The target was the probable scaffold protein gp13 of Escherichia phage T7.

Target sequence: MMTIRPTKSTDFEVFTPAHHDILEAKAAGIEPSFPDASECVTLSLYGFPLAIGGNCGDQCWFVTSDQVWRLSGKAKRKFRKLIMEYRDKMLEKYDTLWNYVWVGNTSHIRFLKTIGAVFHEEYTRDGQFQLFTITKGG

Starting antibody Fv, numbered sequentially along each chain: VH: QVQLVQSGAEVKKPGASVKVSCKAFGYTFTDPLTHWVRQAPGQGLEWVGWINLNNGETNYAQKFQGRVTMTRDTSISTAYMELSRLRSDDTAVYYCARLKQYEIGFAIWGQGTMVTVSS VL: DIQMTQSPSSVSASVGDRVTIACRASESISFFLNWYQQRPGKAPQLLIYAASKLQSGVPSRFSGSGSGTDFTLTINSLQPEDFATYYCQQLLDDLITFGGGTKLEIK

A model of the two together, with the target as the first chain:
């Protein structure tokens, strides 16, 4: 059973971020860290965390487990479907979801495009981070 | 220490129903699901379905759809599995099982309930 | 529906032998494969989860390997208490399935 649930603090103890998400944090010049568990949601498979994410208002974020690349095509489609359902829930509150993504995180960029992200080449941060937006109707 | 304790052995005639209980002791679960697995004499393990003890959602193996009903009583931490229109090939040991924390497998098993269906 | 095929259905081996049991999924299940040991008259016990991770209390002579569709359980230096039936199980899909089992007999 794959589902999205409130994050538990013990999720952080067993969660290992995908390599490109670690590189993205380094490119931003920050130490990778999670907010308090009460501010996060976990996409899990039978309790095992596959992704941790959340929102700061309309700014959305998520980090994937280093195990997600091992998922079968069927499991990856279910993972994406759950992310899209969460996206749709957030779009009930906000007209536009947005964030910046490191241009080197090509797998994350490809995934974002599959869930309706539009990339705005005119908006970069530090020459390394690209703005994306997600709007209703995607 | 988490334990699952099941109801006692049952003998039923074909066409009857049986209801097996599974009571949980120790309350620290990451996953809310109680699974049911059966094993006919001399045969392998067969998954029957699960019930979510938090919200009552169920998911049944196709073979049992329409004959199995899983319920729970949250006040006593107990899951139930009821199998109707019993046939002789429903003779089996019925186990309940749960995951323990982030070990994504059935780490905690009940002792099993023998259900015998004979005329 | 994901079918799990175990081989062999039975194996005879001597104490101290190395035994390998195979499990094949009909489609990729990533690493979401578990191994169980069942001694006669007892409930199954989880040995290995996530294809290769030992359950707490399981002797180090047990190991699991594989990813995708092909998985193995290996017992190094077989002991008398390892006489049992072994089952693989997938739990990636909404419908959980077990392999048919491998009965290990000690000569």
């Amino acid at each position: 059973m794959m589902t999205i649930r409130p994050t538990k603090s013990t999720d952080f103890e067993v969660f290992t971020p995908a390599h490109h998400d670690i590189l993205e944090a380094k490119a931003a010049g920050i130490e990778p860290s999670f907010p308090d568990a009460s501010e996060c949601v976990t996409l899990s498979l039978y309790g095992f965390p596959l992704a941790i994410g959340g929102n700061c208002g309309d700014q959305c974020w998520f980090v994937t487990s280093d195990q997600v690349w091992r998922l079968s095509g069927k499991a990856k489609r279910k993972f994406r479907k759950l992310i899209m359902e969460y996206r749709d829930k957030m779009l009930e509150k906000y007209d536009t979801l947005w964030n910046y993504v490191w241009v080197g995180n090509t797998s994350h960029i490809r995934f974002l495009k599959t869930i309706g992200a539009v990339f705005h080449e005119e908006y970069t941060r530090d020459g390394q981070f690209q703005l994306f937006t997600i709007t209703k109707g995607g | 220490q988490v334990q699952l304790v099941q109801s006692g052995a049952e003998v039923k005639k074909p066409g009857a129903s049986v209801k097996v209980s599974c009571k949980a002791f120790g309350y620290t679960f990451t996953d809310p699901l109680t699974h049911w697995v059966r094993q006919a004499p001399g045969q392998g393990l067969e998954w029957v379905g699960w019930i979510n003890l938090n919200n009552g959602e169920t998911n049944y193996a196709q073979k049992f759809q329409g004959r199995v009903t899983m319920t729970r009583d949250t006040s006593i931490s107990t899951a139930y599995m009821e199998l109707s229109r019993l046939r002789s090939d429903d003779t089996a040991v019925y186990y309940c099982a749960r995951l323990k924390q982030y070990e994504i497998g059935f780490a905690i098993w009940g002792q099993g309930t023998m259900v015998t269906v004979s005329s | 529906d994901i079918q799990m095929t175990q081989s062999p259905s039975s194996v005879s081996a001597s104490v101290g032998d190395r035994v390998t049991i195979a499990c094949r999924a009909s489609e990729s299940i990533s690493f979401f494969l578990n191994w169980y040991q069942q001694r006669p008259g007892k409930a199954p016990q989880l040995l290995i989860y996530a294809a290769s991770k030992l359950q707490s209390g399981v002797p180090s002579r047990f190991s699991g390997s594989g990813s995708g569709t092909d998985f193995t359980l290996t017992i190094n230096s077989l002991q008398p208490e390892d006489f049992a039936t072994y089952y693989c199980q997938q739990l990636l899909d909404d419908l959980i399935t077990f392999g048919g089992g491998t009965k290990l007999e000690i000569k």

All structures and outcomes here were predicted, and none was measured.

Predicted affinity for the target after changing heavy Ile104 to Tyr was essentially unchanged. The isoleucine had rested against target Phe48, while the longer tyrosine also reached target Val14, Gly47 and Pro49 and hydrogen-bonded to Thr10 and Asp11. The pose shifted and heavy Tyr102 lost bonds to those last two residues, which suggested that the tyrosines competed for partners. The starting design remained the running best.

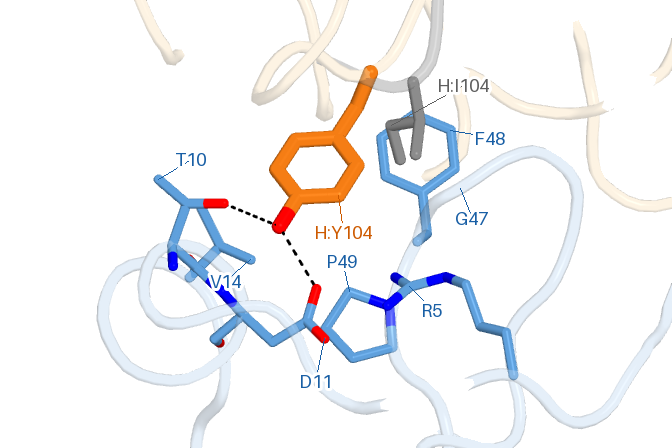
Heavy Ile104 (gray) to Tyr (orange) near target Thr10, Asp11 and Phe48 (blue), with the old binder laid onto the new pose. Only one of the repeated predictions is pictured each time, with dashes for its possible hydrogen bonds; a bond that most other predictions lack is treated as absent in the text.

The light Leu91 to Phe variant was predicted to bind much as before and was not kept. Both side chains packed against target Tyr46. In a shifted pose, heavy Trp50 gained a hydrogen bond to that tyrosine, while heavy Tyr102 lost its hold on target Thr10.

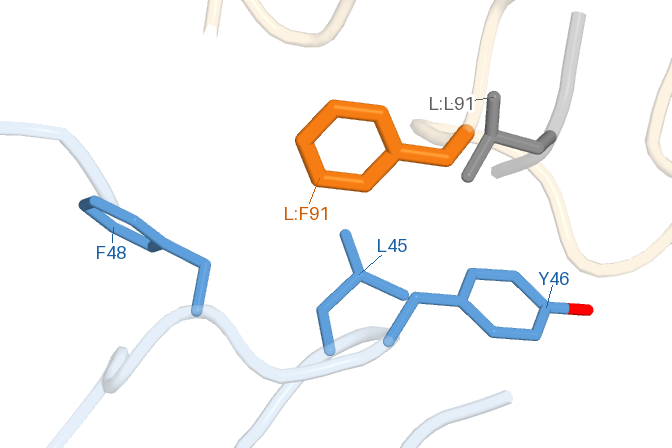
Light Leu91 to Phe, with target Leu45, Tyr46 and Phe48.

Changing light Ile96 to Met undermined the modelled interaction. The branched isoleucine had lain against target Tyr46. The more flexible methionine may have supported that ring less well, but no reliable pose emerged to show it.

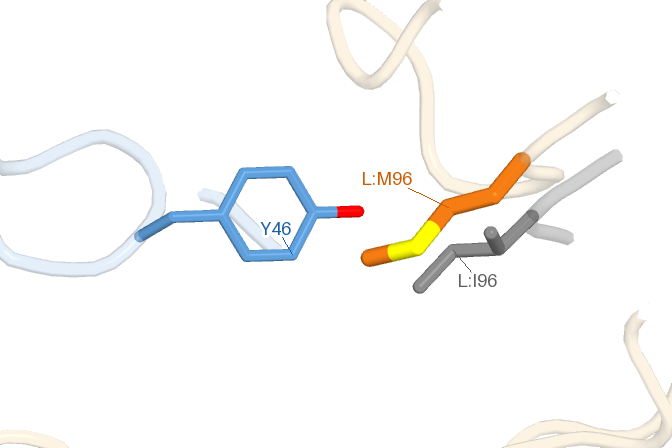
Light Ile96 to Met beside target Tyr46.

Computed affinity after changing light Leu92 to Val stayed about level, and the running best stood. Leucine had packed against target Ala75, whereas the shorter valine only grazed Ala75 and Ser72. New contacts elsewhere, including heavy Ile104 with target Tyr46, may have compensated.

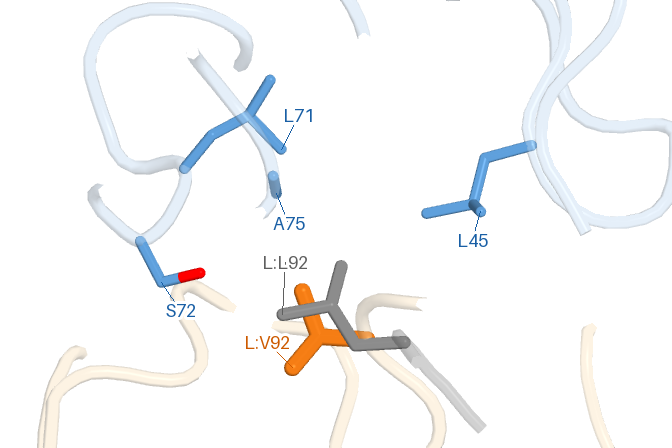
Light Leu92 to Val, with target Leu71, Ser72 and Ala75.

For the light Ser30 to Ala variant, predicted binding was far better, making it the running best. This CDR-L1 serine had touched target Arg70 and Leu71 and hydrogen-bonded to the Arg70 backbone. Alanine, lacking the hydroxyl, only brushed that patch. Light Phe32 picked up target Phe48, and light Ile96 left target Tyr46. The loop may have settled more comfortably, although the contacts did not explain so large a gain.

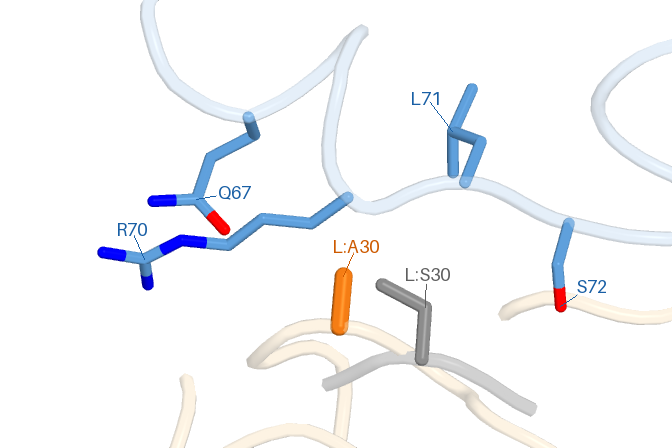
Light Ser30 to Ala, with target Gln67, Arg70 and Leu71.

Together, heavy Tyr102 to Val, light Leu92 to Phe and light Asp94 to Phe severely weakened the predicted interaction, leaving no trustworthy pose. The tyrosine had hydrogen-bonded to target Thr10 and Asp11, the leucine had touched target Leu71 and Ala75, and the aspartate had paired with target Lys78. The nonpolar replacements could not supply those polar side-chain bonds, but no single substitution could be blamed.

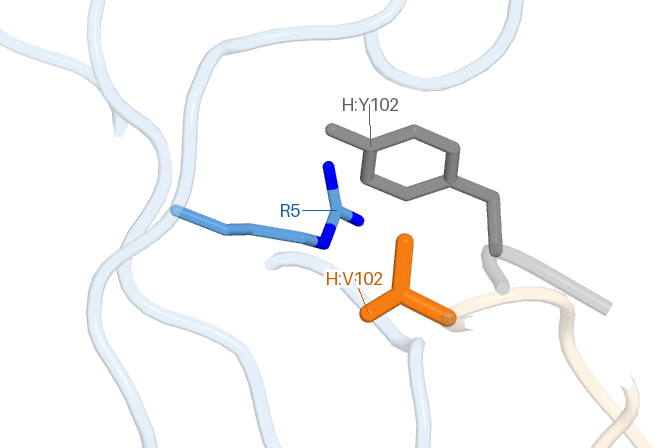
Heavy Tyr102 to Val near target Arg5, with the old binder laid onto the new pose.

Expected affinity after changing light Leu91 to Asn fell sharply, and the complex could not be modelled with confidence. Leucine and phenylalanine had both packed against target Tyr46 from this CDR-L3 position, so a small polar amide probably failed to provide the hydrophobic surface needed.

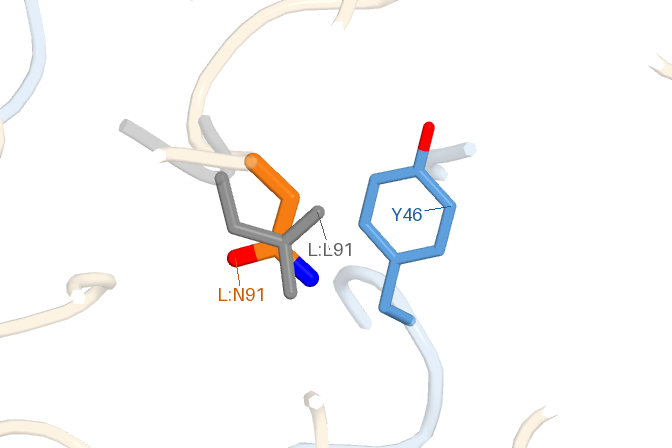
Light Leu91 to Asn beside target Tyr46.

The variant combining heavy Asp31 to Glu, Gln101 to Tyr and Tyr102 to Thr was predicted to bind far worse, and its pose was uncertain. Heavy Asp31 had scarcely reached target Tyr46, but heavy Gln101 and Tyr102 had both hydrogen-bonded to target Thr10. Losing those CDR-H3 side chains was a plausible cause, though the effects were not separated.

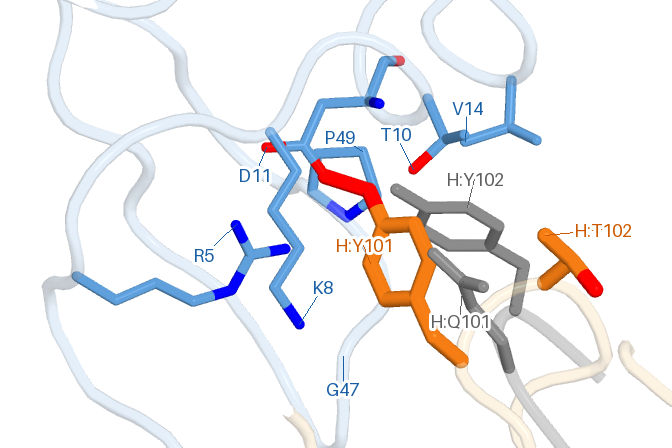
Heavy Gln101 to Tyr and Tyr102 to Thr, with target Lys8, Thr10 and Asp11.

With heavy Leu99 to Met, heavy Gln101 to Glu and light Phe31 to Ile, the modelled interaction was reinforced, and all three joined the running best. Methionine packed against target Tyr46, which the leucine had by then only skimmed. Glutamate traded the hydrogen bond to target Thr10 for a salt bridge with Lys8. Isoleucine kept the contact with target Gln67 but gave up Phe48. Longer reach and charge pairing may both have helped, but the gain belonged to the set.

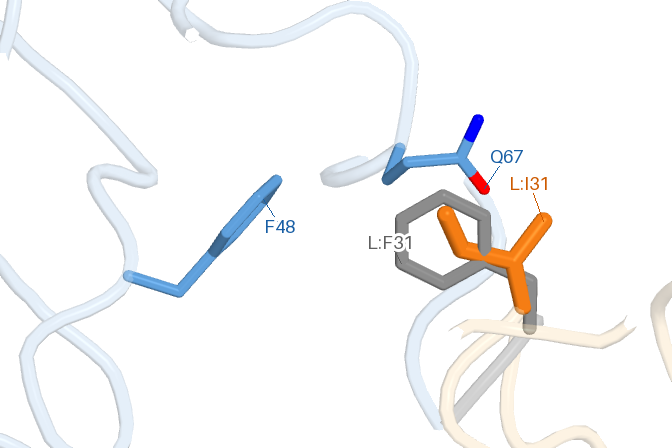
Light Phe31 to Ile, with target Phe48 and Gln67.

Predicted affinity after changing light Ala30 to Asp was about the same, so alanine stayed. In the running best it lay against target Gln67 and Arg70. Aspartate kept only the arginine contact and formed no salt bridge despite its opposite charge.

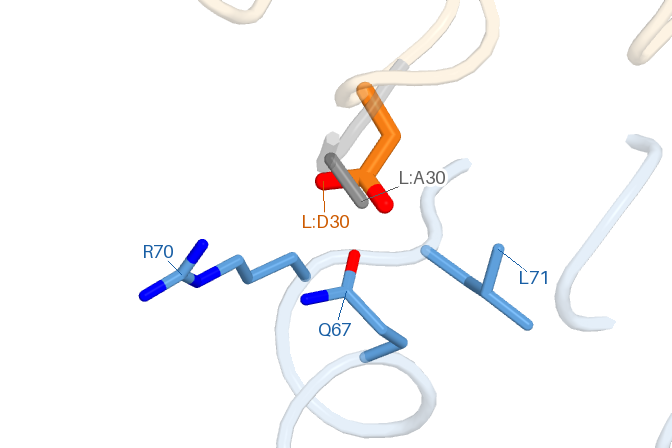
Light Ala30 to Asp, with target Gln67, Arg70 and Leu71.

For the heavy Tyr102 to Leu variant, computed binding was worse. Tyrosine had hydrogen-bonded to target Thr10 and Asp11 and also covered Val14 and Pro49, whereas leucine merely touched Thr10. This lone substitution suggested that hydrophobic bulk could not replace the ring and its hydroxyl on this partly polar patch.

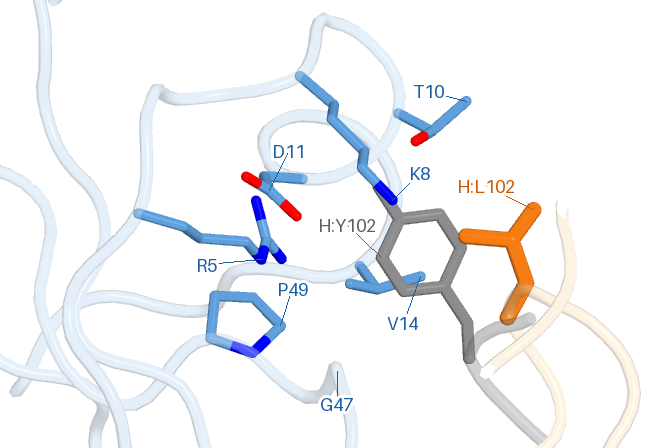
Heavy Tyr102 to Leu, with target Thr10, Asp11, Val14 and Pro49.

Changing heavy Thr30 to Trp weakened the predicted interaction. Neither residue made a lasting target contact from this CDR-H1 position. Across the interface, light Ala30 and Ser67 lost contacts with target Arg70, so the effect appeared indirect.

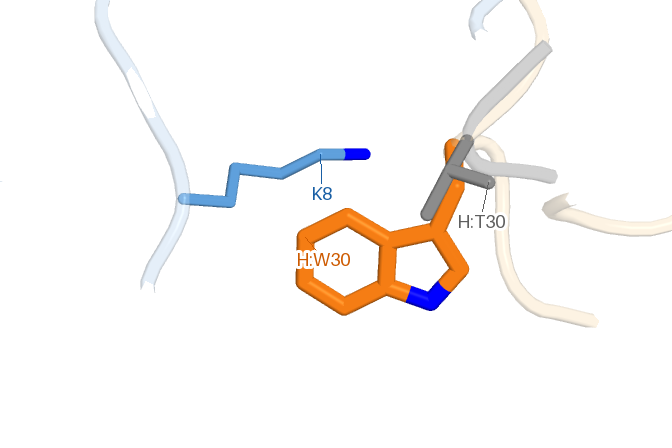
Heavy Thr30 to Trp, with target Lys8.

Modelled affinity after changing light Ser28 to His held roughly steady, and serine was retained. It had hydrogen-bonded to the backbone of target Arg70 and Ser72. Histidine kept the first bond and added packing and another bond to that arginine, but lost the second in an apparently even exchange.

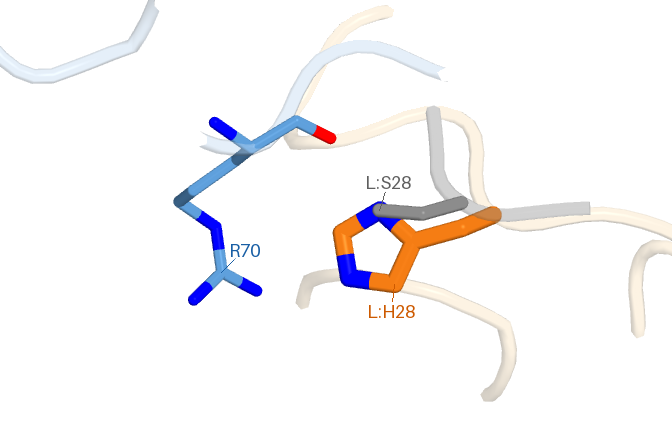
Light Ser28 to His beside target Arg70.

The heavy Leu33 to Val variant was expected to bind worse. Leucine had spanned target Met1 and Tyr46, while valine, one carbon shorter, reached only Met1. Heavy His35 and Trp50 gained contacts with the target tyrosine, seemingly too little to offset this loss and that of the salt bridge between light Asp93 and target Lys74.

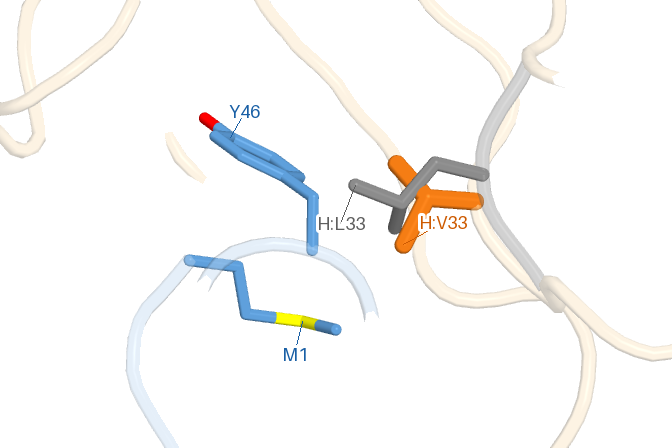
Heavy Leu33 to Val, with target Met1 and Tyr46.

Changing light Phe32 to Gln undermined the computed interaction. The ring had sat among target Leu45, Phe48, Leu50 and Gln67, a largely hydrophobic patch that probably suited an amide poorly. Glutamine touched only target Phe48, the pose moved, and heavy Glu101 lost its salt bridge with target Lys8.

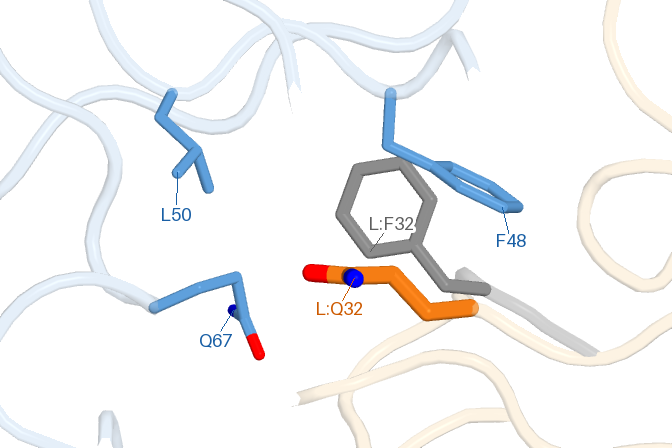
Light Phe32 to Gln near target Phe48, Leu50 and Gln67, with the old binder laid onto the new pose.

Predicted affinity after changing heavy Thr30 to Tyr was little different, and threonine stayed. Neither engaged the target steadily, though light Ala30 lost its packing against target Arg70. The bond from light Ser67 to that arginine survived, possibly part of why tyrosine was tolerated where tryptophan was not.

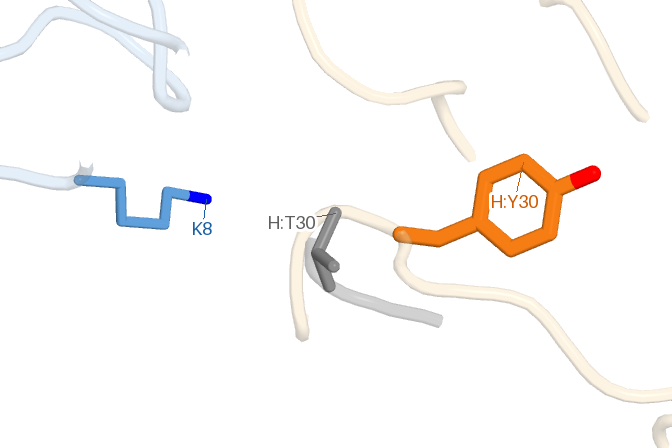
Heavy Thr30 to Tyr, with target Lys8.

For the light Leu95 to Asp variant, modelled binding was better, and it became the running best. Neither side chain held a stable target contact. Light Ala30 gained a backbone-to-backbone hydrogen bond with target Arg70, and light Phe32 reached target Leu71, so this CDR-L3 substitution may have helped indirectly by seating CDR-L1.

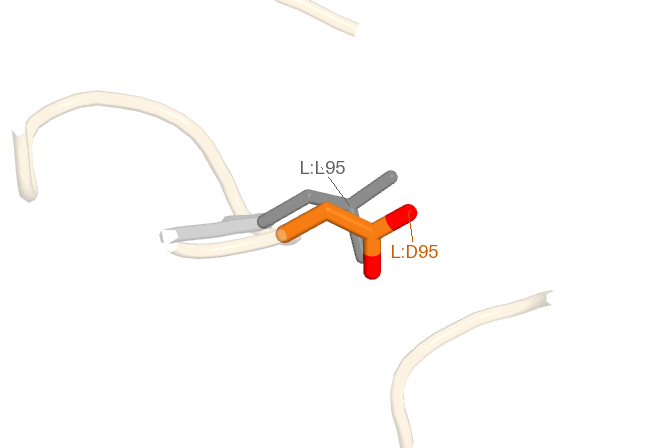
Light Leu95 to Asp, with no target residue near enough to draw.

This variant was the best overall, with a confidently modelled interface and far better predicted binding than the start. It carried heavy Leu99 to Met and Gln101 to Glu, plus light Ser30 to Ala, Phe31 to Ile and Leu95 to Asp.

Final sequence: VH: QVQLVQSGAEVKKPGASVKVSCKAFGYTFTDPLTHWVRQAPGQGLEWVGWINLNNGETNYAQKFQGRVTMTRDTSISTAYMELSRLRSDDTAVYYCARMKEYEIGFAIWGQGTMVTVSS VL: DIQMTQSPSSVSASVGDRVTIACRASESIAIFLNWYQQRPGKAPQLLIYAASKLQSGVPSRFSGSGSGTDFTLTINSLQPEDFATYYCQQLLDDDITFGGGTKLEIK

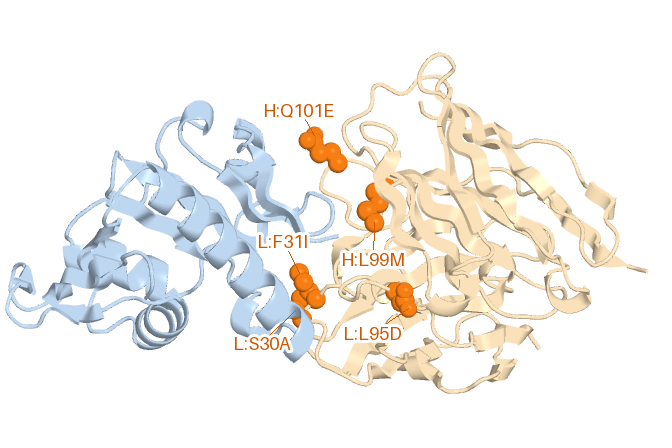
The final complex, with the target pale blue, the binder pale orange and the substituted side chains as orange spheres.

The predictions favored hydrophobic side chains around target Tyr46: leucine at heavy 33, leucine or phenylalanine at light 91, and methionine at heavy 99, the last tested only in combination. They also favored two aromatics, heavy Tyr102 bonding to target Thr10 and Asp11, and light Phe32 covering target Leu45, Phe48, Leu50 and Leu71. Acidic heavy Glu101, light Asp93 and light Asp94 met target Lys8, Lys74 and Lys78 respectively, although none was tested alone. Beside target Arg70, light 30 did better as alanine than as serine and tolerated aspartate, while light 95 favored aspartate over leucine without steady contact. Substitutions to avoid were polar amides at light 32 and 91, a shorter side chain at heavy 33, an aliphatic replacement for heavy Tyr102, methionine at light 96 and tryptophan at heavy 30.